How can a binder grip a surface that is both oily and charged? This site on a TetR/AcrR family transcriptional regulator from an Oscillospiraceae bacterium sets leucine, valine and methionine side chains among acidic loops and helical arginines. A nanobody has to cover the hydrophobic parts without burying charges that lack a partner.

Target sequence: MLKHQNVRDRLIDNTIRIIAENGFDKTTTKAIVSGTDINEAYIYRDFTDKEDLFVKVFDRLDEELLDQLIQHLPVLYMEELELKLRCRVYFEAIWRFMTSNKEKCLTFVRYYYTPYFEKYSATKHKQRYQPLLEKFSNFFIDEADVWMILNHILNVMLDFATKVHNDQMSKDDNYPEHIFRVVYNSIEQYFKKTQEQSKNH

Starting nanobody: QVQLQESGGGLVQPGGSLRLSCAASGSINSNHLVGWYRQAPGKQREPVAISINPSSPSYAEPVKGRFTISRDNAQNKVYLQMNSLKPEDTAVYYCWLFNRSTLRSSWGQGTQVTVSS

Structure prediction before any mutation:
């Protein structure tokens, strides 16, 4: 059953859809309200301008991605499981989120590579992720740049998820395993060594 | 995709026991992790017990020593024995199957467990 949704949230949702369909550069205020009962002028009631709307779109998408990363974090602490296996489970959860949310995934990636990200969003983005970085640092050696590692992981996953959404990659059941290996092998050297690798098997 | 169906939830007094069962529509084999997650009202879904077939289960800290996961591959069933139940264990419990070769999760619909006097 649909809940009542205010005009502000409807504008954000429509903007996500239009960016995913048309790309960032072709997303006009007229396109954002097209097919709705919302007058184009309402954008300026809730947002300072179109750029402010785009910033708020990114904030929502970024919060949703962070929520997923935090939600699944507890599996990484199931310490009787081998670390690589815990990482496989964590990876699949985030991969499923990215590949099940085409419009959000495409819009996130498109905004991330605009000049607006650096101008308006990069500092807040890093600040928003600080609680996750504190948790992730527990797995890495002190010399590791955990923020760089997290960005590497997410950028690789989002790139491949975008290719899946654009039908540029196979949806083969084994393909997530190949992406996992690329990501895992690239960061494995930065994990803390564990003394508990000699369990029987 | 494998379908999962939980049973065995209900209302129980603190200190009591329940055994949850999960029936899978397809084969459970050596490529599968089996597990149980739970979600309390207003909280995020969290892992409770995860087993690599057959011998080295892992448990979330709050349930260690009280809960036991097991599996019957011949019957395609997964179980969670929950002993010494506490009000904090009140949640919807979800069966989970993970194919570690394909990286695919399957989830059940959930069964309610309520621990209250």
């Amino acid at each position: 059953m649909l809940k009542h949704q205010n005009v502000r949230d409807r504008l954000i949702d429509n903007t996500i859809r239009i960016i995913a369909e048309n790309g960032f550069d072709k997303t006009t205020t007229k396109a954002i309200v097209s097919g709705t009962d919302i007058n184009e002028a309402y954008i300026y009631r809730d947002f300072t301008d179109k750029e402010d709307l785009f910033v708020k779109v990114f904030d929502r998408l970024d919060e949703e991605l962070l929520d997923q990363l935090i939600q699944h974090l507890p599996v990484l602490y199931m310490e009787e499981l081998e670390l690589k296996l815990r990482c496989r489970v964590y990876f699949e959860a985030i991969w499923r989120f990215m590949t099940s949310n085409k419009e959000k995934c495409l819009t996130f990636v498109r905004y991330y590579y605009t000049p607006y990200f650096e101008k308006y969003s990069a500092t807040k983005h890093k600040q928003r992720y600080q609680p996750l970085l504190e948790k992730f640092s527990n797995f890495f050696i002190d010399e590791a740049d955990v923020w760089m590692i997290l960005n590497h992981i997410l950028n690789v996953m989002l790139d491949f998820a975008t290719k899946v959404h654009n039908d540029q990659m196979s949806k083969d059941d084994n393909y997530p395993e190949h992406i996992f290996r690329v990501v895992y092998n690239s960061i494995e050297q930065y994990f803390k060594k564990t003394q508990e690798q000699s369990k029987n098997h | 995709q494998v379908q999962l169906q939980e049973s065995g939830g209900g209302l129980v007094q603190p200190g009591g026991s329940l055994r949850l069962s999960c029936a899978a529509s397809g084969s459970i084999n050596s490529n599968h992790l089996v597990g149980w997650y739970r979600q309390a009202p207003g909280k995020q879904r969290e892992p409770v017990a995860i087993s690599i077939n057959p011998s080295s289960p892992s448990y979330a800290e709050p349930v260690k020593g009280r809960f036991t996961i097991s599996r019957d591959n011949a019957q395609n069933k997964v179980y969670l024995q929950m002993n010494s139940l506490k009000p904090e264990d009140t949640a919807v419990y979800y069966c989970w199957l993970f194919n570690r070769s394909t990286l695919r999760s399957s989830w059940g619909q959930g069964t309610q467990v309520t621990v209250s006097s």

All structures and binding outcomes here are computed, and none comes from an experiment. Residues are numbered sequentially along each chain, not by an antibody scheme. Every substitution is in the binder, and each trial is compared with the best design so far.

## Trial 1

Q: What does S56R+S101T do to the starting design?

A: The modelled interaction gets much stronger, and both substitutions are kept. In CDR2, S56 has no stable partner, whereas the long, positive R56 forms a salt bridge with target E80. Position 101 in CDR3 only grazes target E177 either way. The bridge is a tempting explanation, but neither substitution is tested alone.

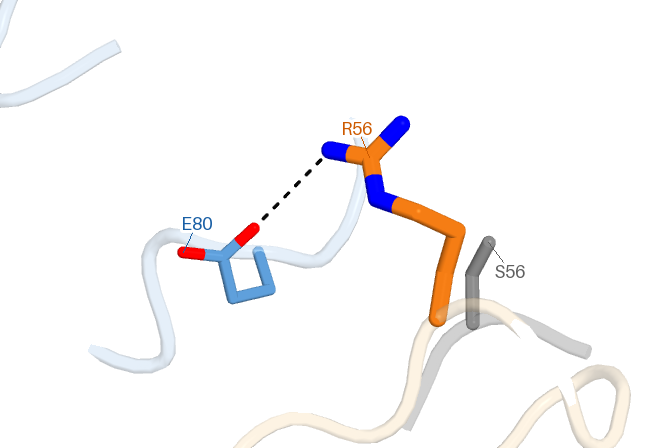
S56R beside target E80, with the old side chain in gray, the new one in orange and the target in blue. Here and below, any dashes link polar atoms that lie close in one sampled model; the description keeps to bonds found in a majority of the models.

## Trial 2

Q: How does P57T+R100I fare?

A: It comes out far behind in the prediction and is dropped. Binder P57 only brushes target E80, but R100 in CDR3 rests on target L85 and makes a backbone hydrogen bond to R88. The variant has no reliable pose. Removing a proline or adding a branched isoleucine might reshape either loop.

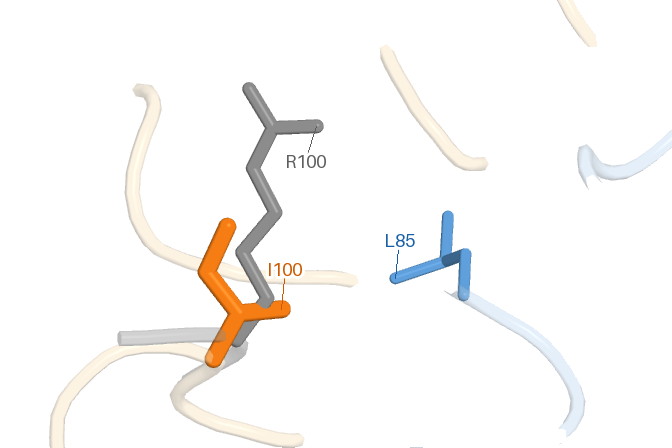
R100I near target L85, with the variant laid onto the earlier pose.

## Trial 3

Q: What follows from L33V+Y59E?

A: The modelled interaction gets much weaker, so the pair is discarded. L33 in CDR1 lies against target L85, while Y59 in CDR2 skims target M78. The variant cannot be placed with confidence. Valine may be too short, or glutamate unwelcome near an acidic loop.

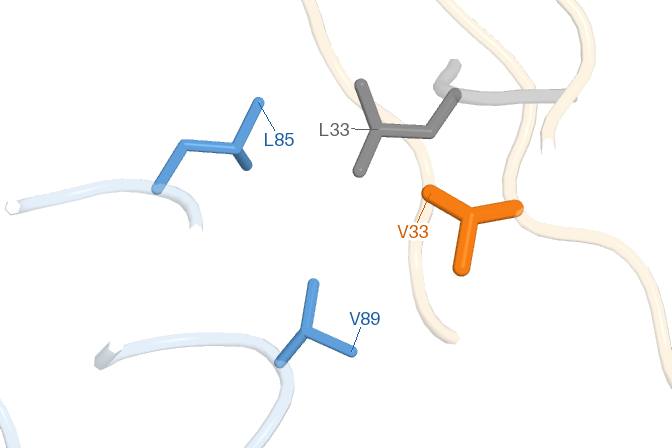
L33V with target L85 and V89.

## Trial 4

Q: Where does I52A+L103S land?

A: Ahead in the prediction, making it the best design so far. L103 in CDR3 lies against target R88, F91, E92, P176, E177 and F180, a partly charged patch. S103 covers less but hydrogen-bonds to R88 and E177, and binder R104 gains hydrogen bonds to the target backbone at D172 and D173. In CDR2, I52 has no lasting contact and A52 grazes target L81 and L85. Polar pairing may suit this patch better than bulk, though alanine could contribute.

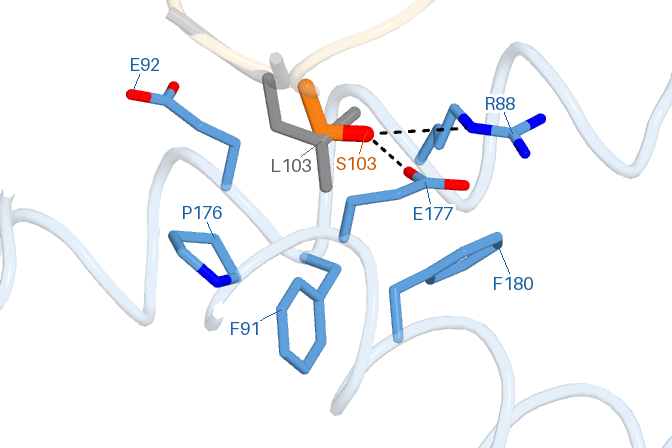
L103S among target R88, F91, E92, P176, E177 and F180.

## Trial 5

Q: What happens with A52G+S58N, both in CDR2?

A: The design falls far behind in the prediction and is set aside. The pose shifts: position 52 now grazes target M78 instead of L81 and L85, and position 58 trades target E80 for P74 while keeping M78. In the binder framework, P47 loses target P74 and M78, and Q44 moves from target Q71 to Q68 and F97. Glycine's flexibility or asparagine's extra size could be responsible.

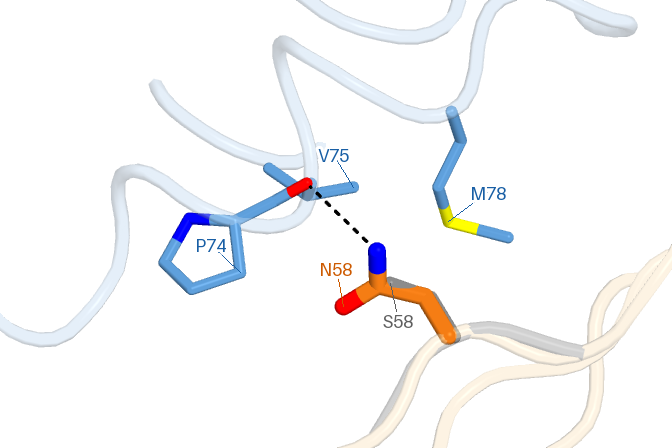
S58N with target P74, V75 and M78, the old binder laid onto the new pose.

## Trial 6

Q: What is the effect of T102Y+S103Y in CDR3?

A: A much weaker modelled interaction, and neither is kept. T102 only brushes the target, whereas Y102 leans on its D173. Y103 covers the patch that leucine once occupied and still bonds to target R88, but no longer to E177. Binder R104 also loses its bonds to the target backbone. Broader contact apparently fails to repay those losses.

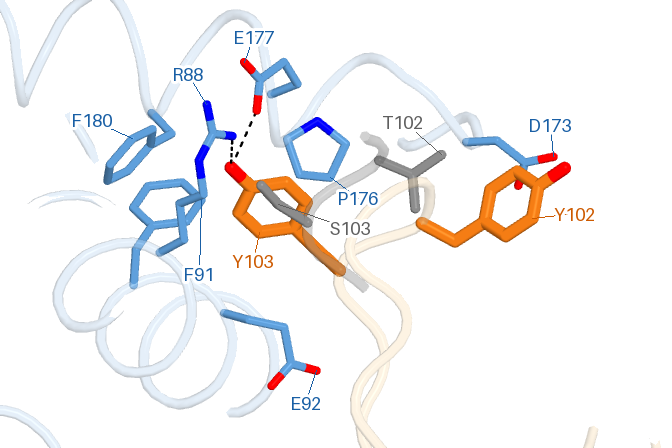
T102Y+S103Y with target R88, F91, E92, D173, P176, E177 and F180.

## Trial 7

Q: How does L33F+T102S compare?

A: It finishes far behind in the prediction and is rejected. No dependable pose emerges. Binder L33 rests on target L85 while T102 hardly engages, so a poorly fitting ring at 33 is plausible but unproven.

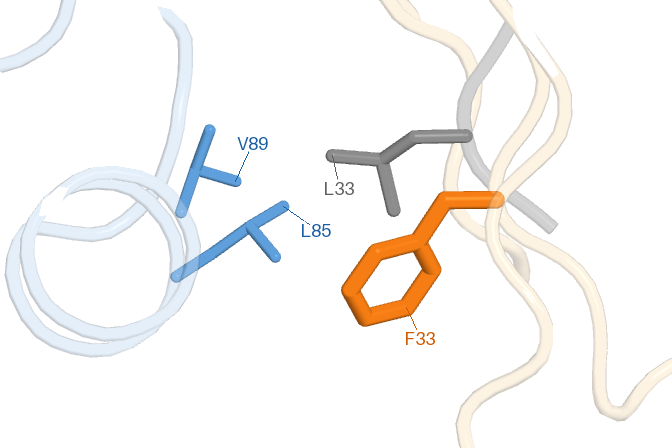
L33F with target L85 and V89.

## Trial 8

Q: What does R56S+S103G change?

A: The prediction stays about level, and the best design so far stands. The salt bridge from binder 56 to target E80 goes, as do the hydrogen bonds from 103 to target R88 and E177. New contacts may compensate: binder S58 bonds to E80 and meets target L81, and binder R104 forms a salt bridge with target D173. Neither R56 nor S103 looks indispensable.

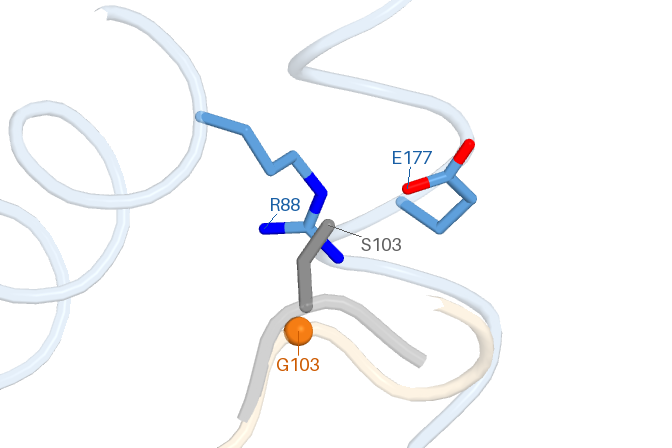
S103G with target R88 and E177.

## Trial 9

Q: And A52V+S55N, in CDR2?

A: The modelled interaction is essentially unchanged, and the pair is not adopted. Valine, like alanine, only grazes target L81 and L85, while N55 gives up serine's faint touch on target E80. Both positions seem peripheral enough to accept modest changes.

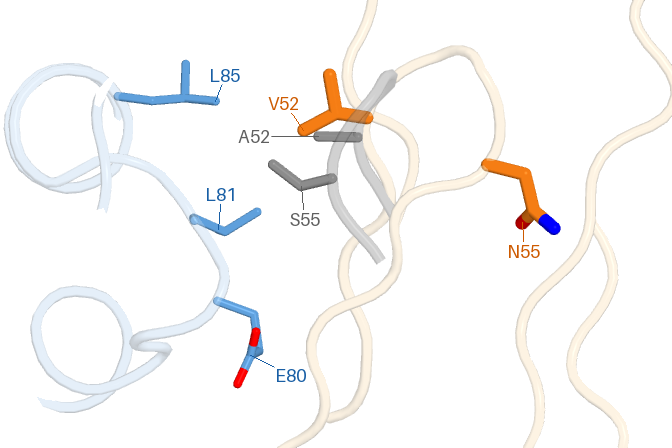
A52V+S55N with target E80, L81 and L85.

## Trial 10

Q: What comes of L33Y+S58L?

A: The modelled interaction weakens sharply, and both are dropped. Beforehand, binder L33 meets target L85, and S58 fits against target M78 and E80. Afterwards there is no trustworthy pose. Both side chains grow, so either might crowd the interface.

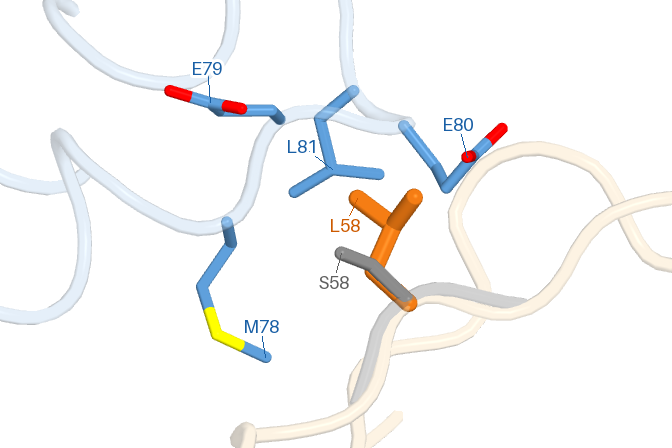
S58L near target M78, E79, E80 and L81, with the variant laid onto the earlier pose.

## Trial 11

Q: How does the design respond to N31S+P57K?

A: It comes out ahead in the prediction, and both substitutions carry forward. Position 31 in CDR1 has no stable contact before or after, and K57 in CDR2, like proline, only brushes target E80. Next door, binder S58 gains a hydrogen bond to E80 and contact with target L81, while binder R104 loses its bond to target D173. Lysine may complement the acidic loop or let CDR2 relax, but the substituted residues' own contacts do not explain the gain.

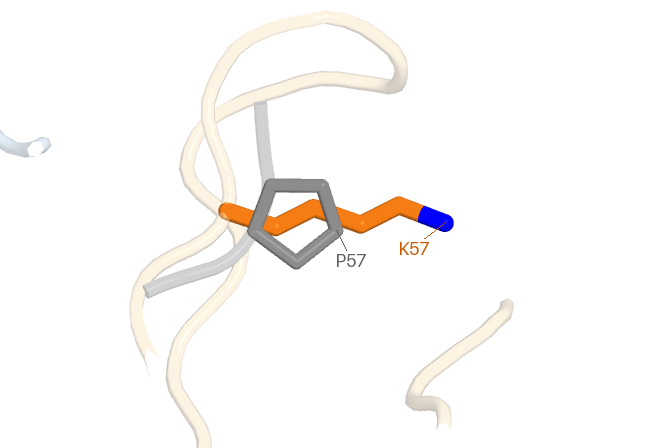
P57K, with no target residue close enough to be drawn.

## Trial 12

Q: What does S58K+W96M bring?

A: A large step back in the prediction, so it is discarded. Binder S58 nestles against target M78, E80 and L81, and W96 in CDR3 covers target V89. The variant finds no convincing pose. Lysine may be too long despite its suitable charge, or methionine may be a poor replacement for the broad ring.

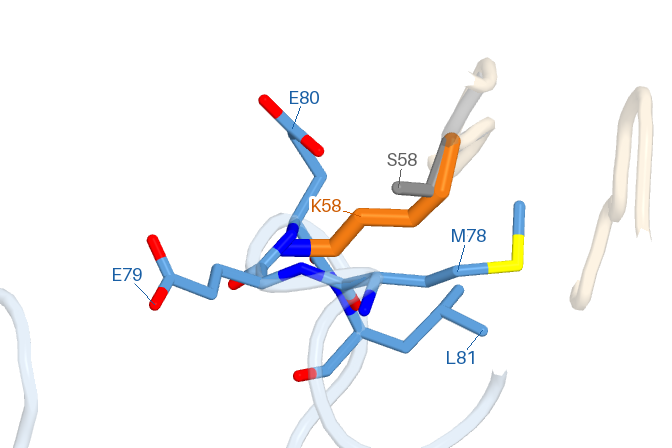
S58K near target M78, E79, E80 and L81, with the variant laid onto the earlier pose.

## Trial 13

Q: Where does T102N+S103R stand?

A: Far behind in the prediction, and it goes no further. Binder T102 makes only glancing contacts, but S103 bonds to target R88 and E177. Arginine would bring bulk and positive charge beside R88, although without a reliable pose that cause is conjecture.

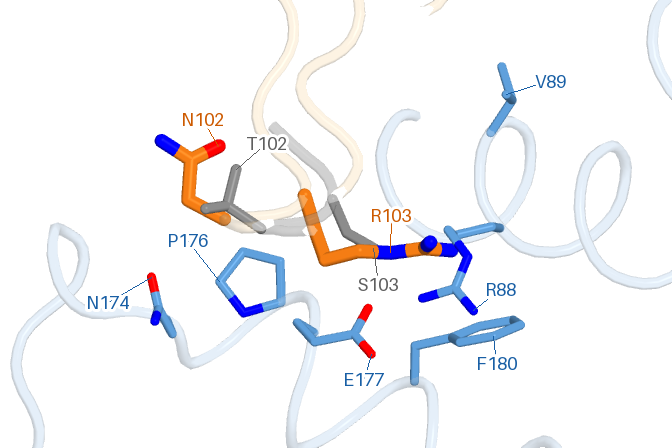
T102N+S103R near target R88, V89, N174, P176, E177 and F180, with the variant laid onto the earlier pose.

## Trial 14

Q: What results from K57R+F98L?

A: The modelled interaction gets much weaker, and neither stays. Binder position 57 remains positive and still only skims target E80. In CDR3, F98 spans target R88, V89 and E92, whereas L98 reaches E92 alone. Losing the flat aromatic ring is the likelier cause.

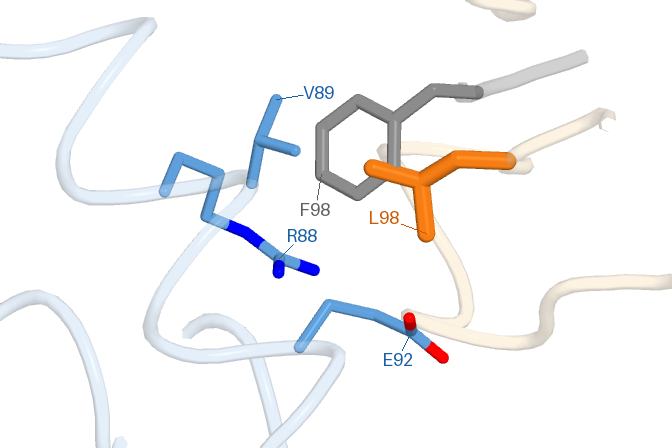
F98L with target R88, V89 and E92.

## Trial 15

Q: What about F98L+R100Y?

A: This pair also trails far behind in the prediction and is dropped. L98 again reaches only target E92. Y100 settles on target L85 and R88, which arginine now merely grazes, and binder R56 gains a salt bridge with target E82. However, binder S103 and S105 lose hydrogen bonds. The shared F98L strengthens the suspicion that the ring matters.

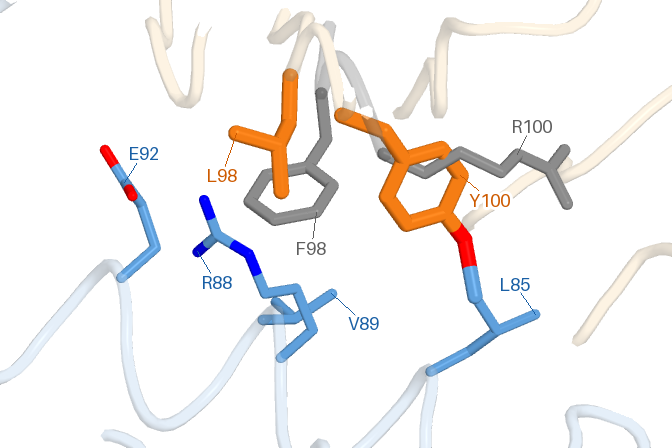
F98L+R100Y with target L85, R88, V89 and E92.

## Trial 16

Q: How does A52Y+R104Y turn out?

A: The modelled interaction gets weaker, so the best design so far remains. Y52 rests on target L85, which alanine hardly reaches. Y104 keeps the bond to the backbone of target D172 but loses contact with P176. Removing a positive charge beside this acidic loop may be the cost, though bulk at 52 could matter too.

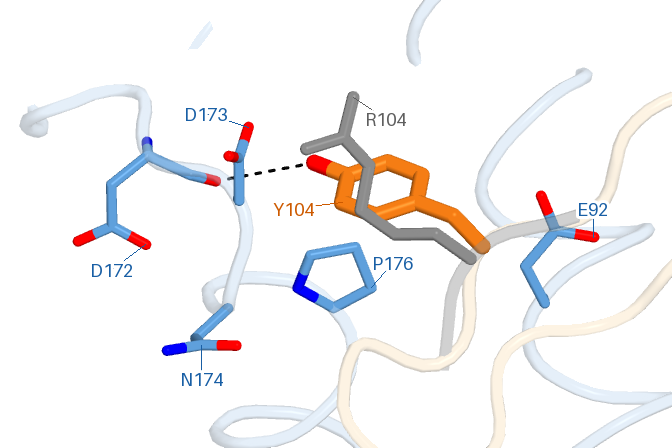
R104Y with target E92, D172, D173, N174 and P176.

## Trial 17

Q: What does F98E+S103H do?

A: It puts the design far behind in the prediction and is not kept. No credible pose remains. Glutamate would replace the ring over target V89 with a negative charge beside target E92, and histidine may not fit where serine bonds to target R88 and E177.

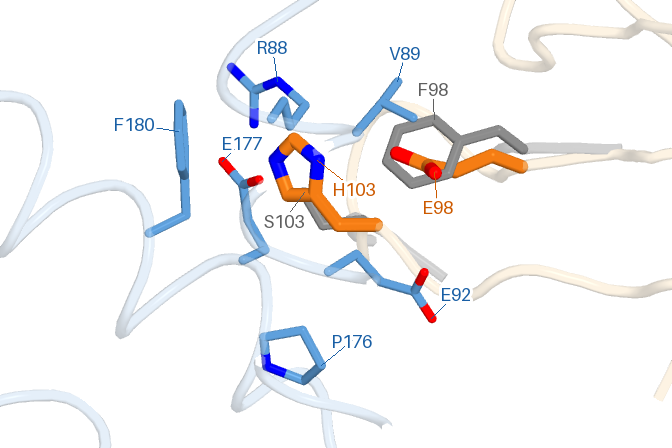
F98E+S103H near target R88, V89, E92, P176, E177 and F180, with the variant laid onto the earlier pose.

## What this target wants

The best design overall comes from trial 11. It carries N31S+I52A+S56R+P57K+S101T+L103S and comes out far ahead of the start in the prediction, with a confidently modelled interface.

Final sequence: QVQLQESGGGLVQPGGSLRLSCAASGSINSSHLVGWYRQAPGKQREPVAISANPSRKSYAEPVKGRFTISRDNAQNKVYLQMNSLKPEDTAVYYCWLFNRTTSRSSWGQGTQVTVSS

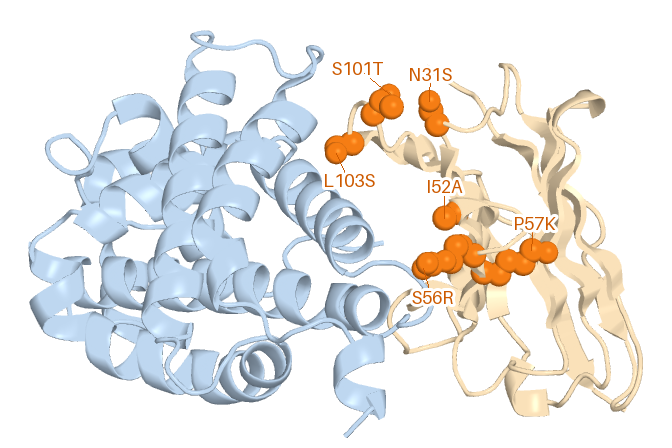
The whole final complex, with the target in pale blue, the binder in pale orange and side chains that differ from the start as orange spheres.

The predictions favor a hydrophobic centre: binder L33 on target L85, W96 on V89, and an aromatic F98 across R88, V89 and E92. Alongside, binder P47 and I50 cover target P74, M78 and L81.

Around that centre, they favor small polar side chains: binder S58 bonding to target E80, S103 to R88 and E177, and S105 to E92 and R96. Positive charge near the acidic loops also appears suitable, as at binder K57, R104 and framework K64, which forms a salt bridge with target E80 in the final model.

The predictions argue against replacing F98, resizing L33, enlarging S58 or putting bulk at binder position 103. Because the substitutions come in pairs, each of these preferences is an inference from recurring patterns.